Side-chain replacements in a minibinder against tubulin-specific chaperone A

The binder covers a helical surface of tubulin-specific chaperone A from Hymenochaetaceae, a face rich in lysine and arginine with a small nonpolar patch among them. The binder has 87 residues and meets this surface through its first and third helices and the loop that follows each. All structures here are models, and every effect on binding comes from calculation rather than experiment.

Target sequence, possibly one domain of the protein: MSDDKTIIRQLKIKTGVVKRLTKENGLYKKEIETLQKSADSLEAQGAEGADVRNAQNLVKETVRVLDDTLTRLKDAVGDLQDYVVSVESKENIAKDESLAAAKTALEEAGLVVGSEA

Starting binder sequence: SLEDEENEDLLDKVVAEILELAEENPDDSEFEEYERKFKKLEEIGKRNEKARELVIESLELLKLYFASPGFRRVGRIIEEIIEDLKQ

Each trial makes replacements in the binder and is compared with the parent, the best design up to that point.

Trial 1 makes E57->S/P69->M. Binder E57, in helix 3, hydrogen-bonds to and lies against target Q10, while loop residue P69 grazes target Y28 and V65. Predicted target engagement is reduced relative to the parent. The short serine scarcely reaches Q10, and the methionine settles on target R20, which binder Y65 and F71 no longer contact. Either disruption could be responsible.

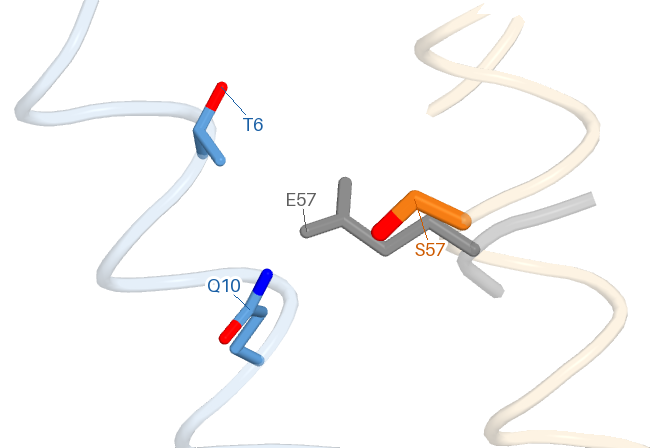
E57->S near target T6 and Q10, with the old side chain in gray, the new one in orange and target residues in blue. Here and below, any dashes link polar atoms that lie close in one sampled model; the text follows the consensus of the predictions, so the two can differ.

Trial 2 makes V15->W/F71->Y. Binder V15, in helix 1, rests on target I13, and loop residue F71 on target R20. In the model, the variant looks like a much worse binder than the parent. Both contacts persist and the tyrosine adds a hydrogen bond to R20, but binder L62 leaves I13 and binder P26 loses its backbone hydrogen bond to R20. The large indole may crowd the packing around I13, although its effect is not isolated.

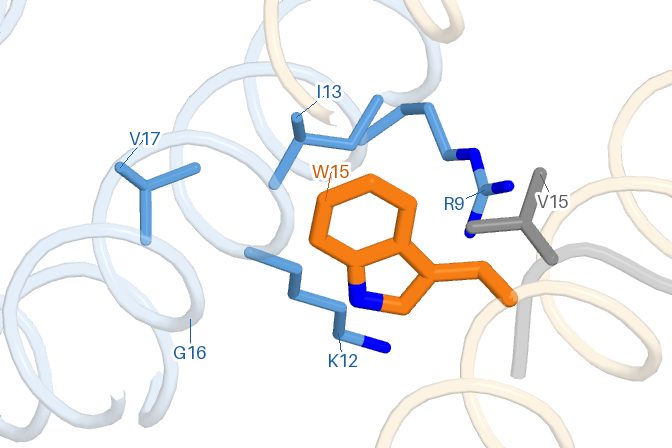
V15->W with target K12, I13 and G16.

Trial 3 makes L61->I/P69->L. Binder L61, in helix 3, spans target Q10, I13 and K14, and P69 lies at the edge of target Y28 and V65. The interface is predicted to bind far worse. Isoleucine, which branches closer to the backbone, misses K14. Leucine at 69 moves onto target R20 as methionine does, again at the expense of binder Y65 and F71, suggesting that proline helps keep this loop in place.

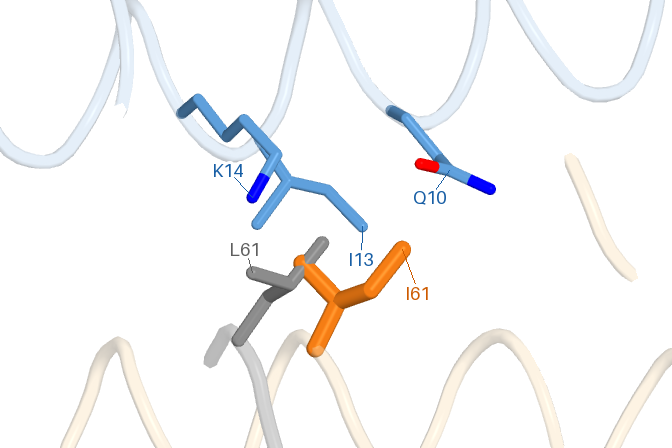
L61->I with target Q10, I13 and K14.

Trial 4 makes S68->I in the loop after helix 3, where the serine hydrogen-bonds to target R20 and E24. Computed engagement is comparable to that of the parent, which is retained. Isoleucine lies against the same residues without hydrogen bonding, so nonpolar contact with their long side chains may compensate for the lost polar interactions.

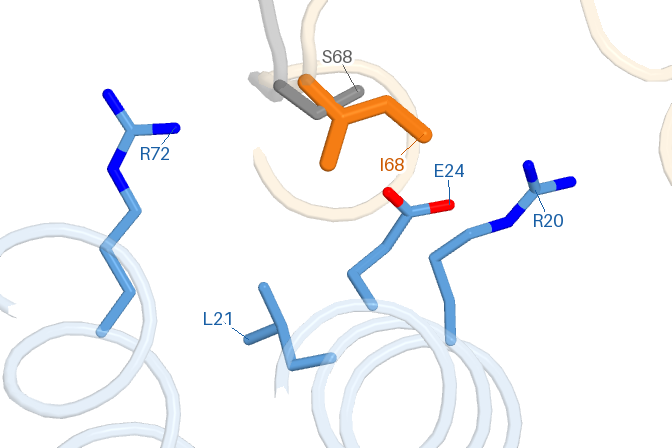
S68->I with target R20, L21 and E24.

Trial 5 makes V15->M/Y65->W. Binder V15 contacts target I13, and Y65, in helix 3, covers target G16, V17 and R20. This variant is predicted to be a far poorer binder. The model cannot place it reliably on the target, so its contacts cannot be interpreted. Both replacements add bulk over the nonpolar patch, and either may be too large.

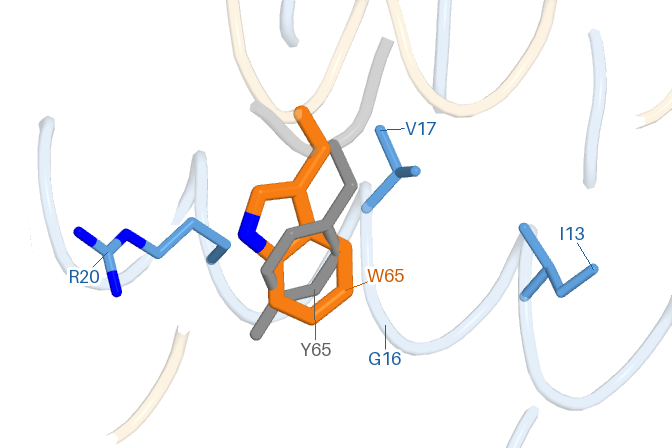
Y65->W with target G16, V17 and R20.

Trial 6 makes D12->N in helix 1, where the aspartate forms a salt bridge with target R9. The modelled interface binds better, and the variant becomes the parent. Asparagine hydrogen-bonds to R9 and lies against it, while binder E8 gains packing on R9 and hydrogen bonds to target T6. Removing a negative charge beside E8 may let this region settle more closely, even on a basic surface.

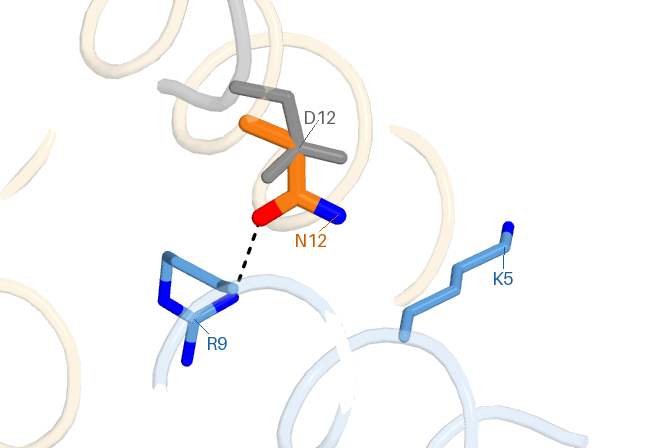
D12->N with target K5 and R9.

Trial 7 makes L54->R in helix 3, where the leucine only brushes target T6 and R9. The predicted effect on engagement is negligible, and the parent stands. Arginine reaches T6 and hydrogen-bonds to it, but brings positive charge close to R9, and binder E8 loses part of its hold on target K5, T6 and R9. These effects plausibly cancel.

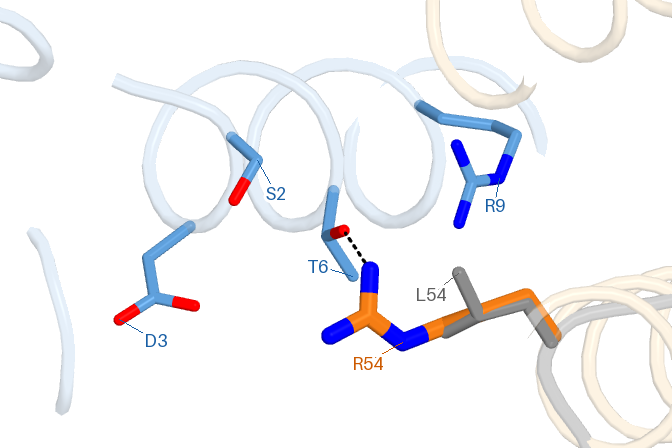
L54->R with target T6 and R9.

Trial 8 makes E8->D/L19->R, both in helix 1. Binder E8 lies along target K5, T6 and R9, hydrogen-bonding to T6 and pairing with the charge of R9, while L19 rests on target K12 and I13. The variant looks like a worse binder in the prediction. Aspartate keeps only the salt bridge, and arginine contacts K12 but not I13. Trading a nonpolar contact for a positive charge beside a lysine is a likely cost.

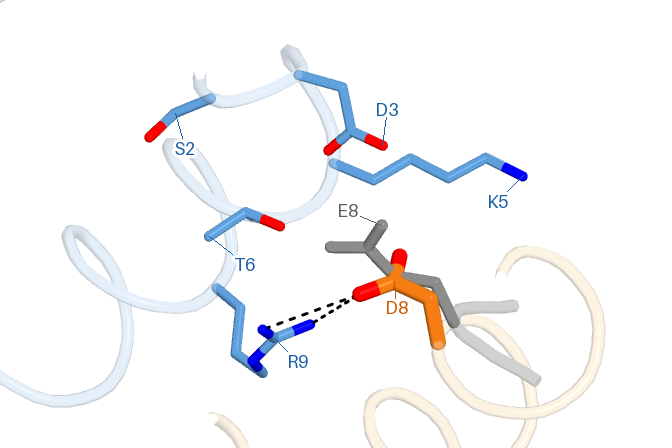
E8->D with target K5, T6 and R9.

Trial 9 makes L61->F. In the current parent, this leucine lies against target I13 and K14. Computed binding is far worse. Phenylalanine keeps the contact with K14 but loses I13. Since the replacement is made alone and remains nonpolar, the position appears to require a particular shape as well as hydrophobicity.

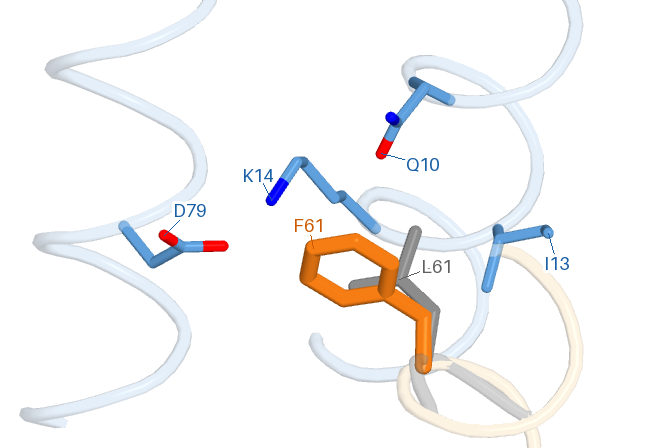
L61->F with target I13 and K14.

Trial 10 makes E57->N/L64->Y, both in helix 3. Binder E57 hydrogen-bonds to target Q10, and L64 sits on target V17. Engagement is predicted to fall relative to the parent. Tyrosine keeps V17 and adds a hydrogen bond to the backbone of target R72, whereas asparagine, like serine, hardly reaches Q10. Lost reach at 57 may explain the result, but a cost from the larger ring cannot be excluded.

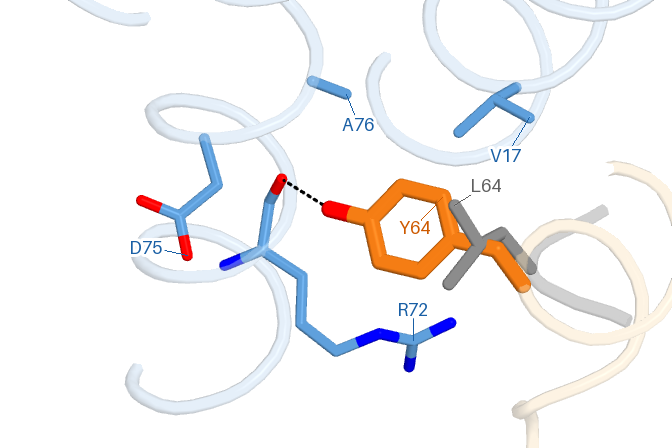
L64->Y with target V17 and R72.

Trial 11 makes E8->T, replacing the glutamate that contacts target K5, T6 and R9. In the model, the variant looks like neither a better nor a worse binder, and the parent is kept. Threonine touches only K5. The polar bonds of E8 therefore seem dispensable, which points to L19->R as the likelier cost in trial 8 and suggests that the gain in trial 6 does not depend on them.

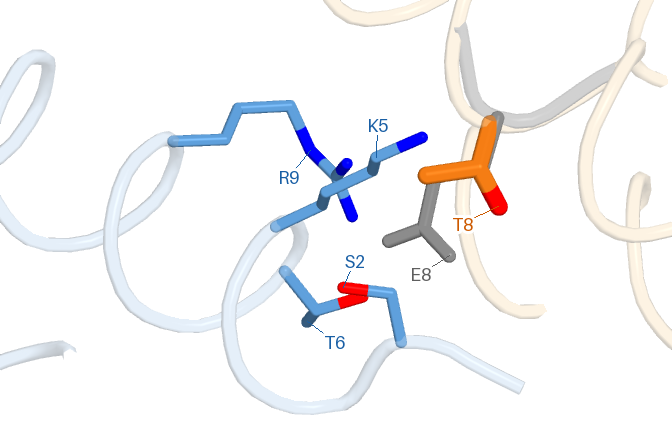
E8->T with target K5, T6 and R9.

Trial 12 makes E57->I/S58->P in helix 3. Binder E57 hydrogen-bonds to target Q10, and S58 to target R9. The interface is expected to bind worse. Both new residues make only marginal contact, and binder E8 loses its packing on target K5 and R9. Beyond the missing hydrogen bonds, proline lacks a backbone amide hydrogen and may distort the helix.

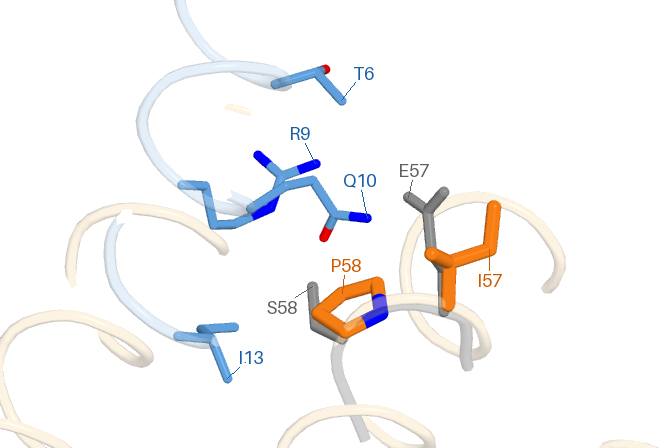
E57->I/S58->P with target R9, Q10 and I13.

Trial 13 makes P26->D/A67->G. In this parent, binder P26, in the loop after helix 1, only skims target R20, and A67, at the end of helix 3, skims target R72. Predicted engagement improves, and both replacements are carried forward. Aspartate forms a salt bridge with target K23, the backbone of binder N25 hydrogen-bonds to R20, and glycine stays marginal. The new charge pair is the most evident explanation, though neither replacement is tested alone.

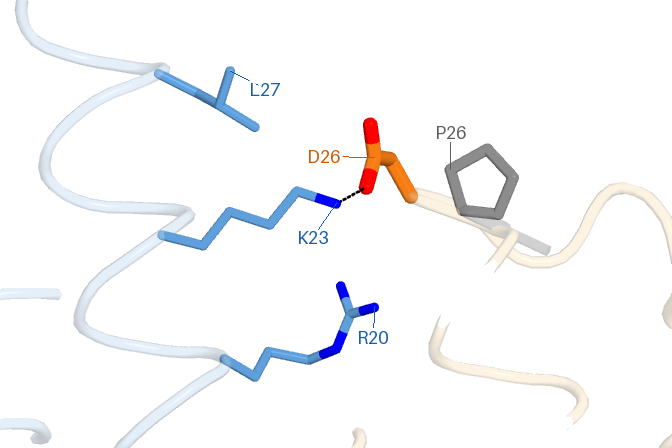
P26->D with target R20, K23 and L27.

Trial 14 makes A22->G/L62->F. The backbone of binder A22, in helix 1, hydrogen-bonds to target R20, and L62, in helix 3, contacts target I13. The variant looks like a better binder in the model and becomes the parent. Both interactions persist, while binder N12 loses its packing on target R9 and binder S58 its hydrogen bond to R9. The contacts do not explain the gain, although glycine might leave more room for R20, or phenylalanine might cover I13 more fully.

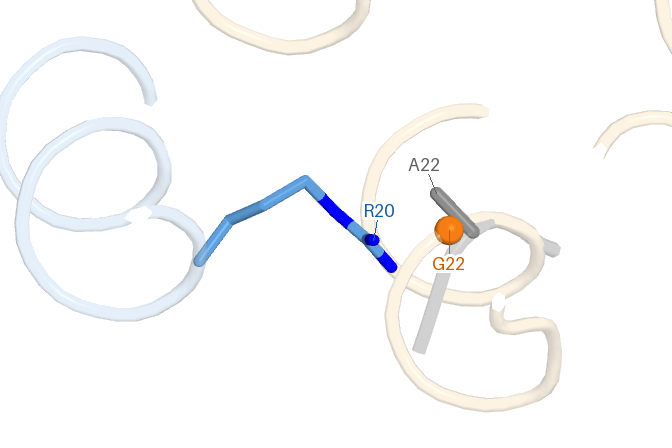
A22->G with target R20.

Trial 15 makes E5->W/G22->Q, both in helix 1. Binder E5 is barely in contact with target K5, and G22 offers its backbone to target R20. The interface is predicted to bind far worse. Tryptophan lies against K5, the backbone bond survives and polar contacts appear elsewhere, although binder P69 leaves target V65. These changes do not account for so large a drop, but crowding by glutamine near R20 is one possibility.

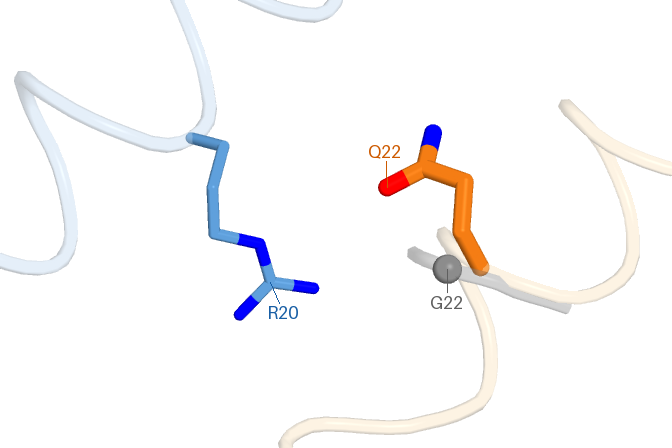
G22->Q with target R20.

Trial 16 makes G22->Q/L61->Q. Binder G22 hydrogen-bonds to target R20 through its backbone, and L61 lies against target I13 and K14. Computed engagement is greatly reduced. Glutamine at 22 adds a hydrogen bond to R20, and glutamine at 61 keeps the leucine's partners, but binder L64 loses target V17. A polar amide probably suits I13 poorly, and G22->Q, shared with trial 15, may also contribute.

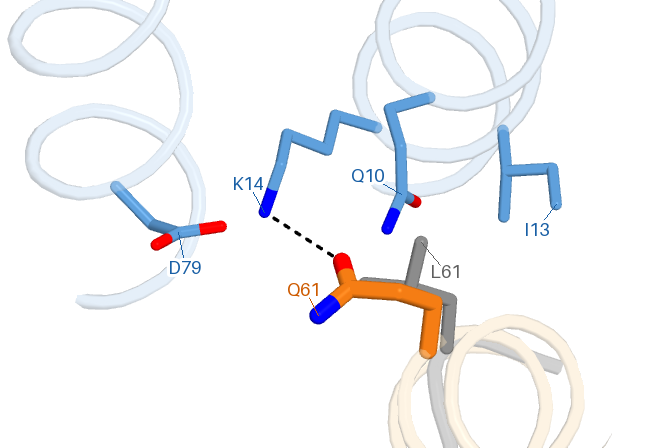
L61->Q with target Q10, I13 and K14.

The best design is that of trial 14, carrying D12->N/A22->G/P26->D/L62->F/A67->G. It is predicted to bind far better than the starting design, and its interface is modelled with confidence.

Final binder sequence: SLEDEENEDLLNKVVAEILELGEENDDDSEFEEYERKFKKLEEIGKRNEKARELVIESLELFKLYFGSPGFRRVGRIIEEIIEDLKQ

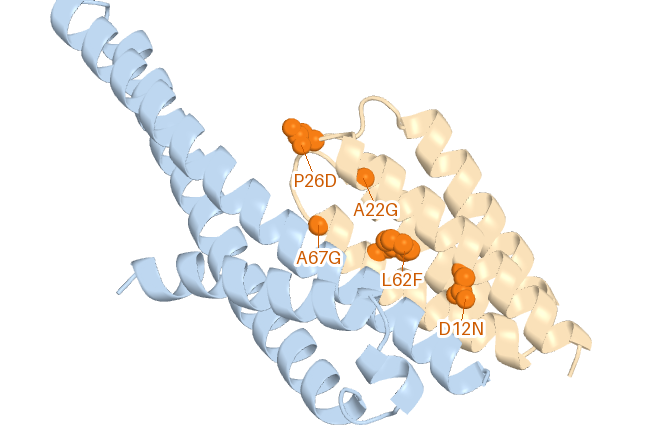
The final complex, with the target in pale blue, the binder in pale orange and side chains that differ from the start as orange spheres.

The predictions favor a closely fitted nonpolar core over target I13 and V17, formed by binder V15, L19, L61, F62, L64 and Y65. Leucine at 61 has the clearest support, as phenylalanine alone is strongly disfavored there, although it is accommodated at 62. Around target R20, they favor Y65 and F71 against the side chain, backbone hydrogen bonds from binder positions 22 and 25, a small residue at 22 and proline at 69. Toward the rim, they favor a neutral amide at 12 for target R9, an acid at 26 for target K23 and a glutamate at 57 long enough to reach target Q10. Binder positions 8, 54 and 68 tolerate the single replacements tried.

The predictions disfavor variants with added bulk at binder positions 15 or 65, positive charge at 19, glutamine at 22 or proline at 58, although all of these are seen only in paired replacements. Added hydrogen bonds and salt bridges do not reliably improve predicted binding on this surface, and preserving the fit around target I13 and R20 appears to matter more.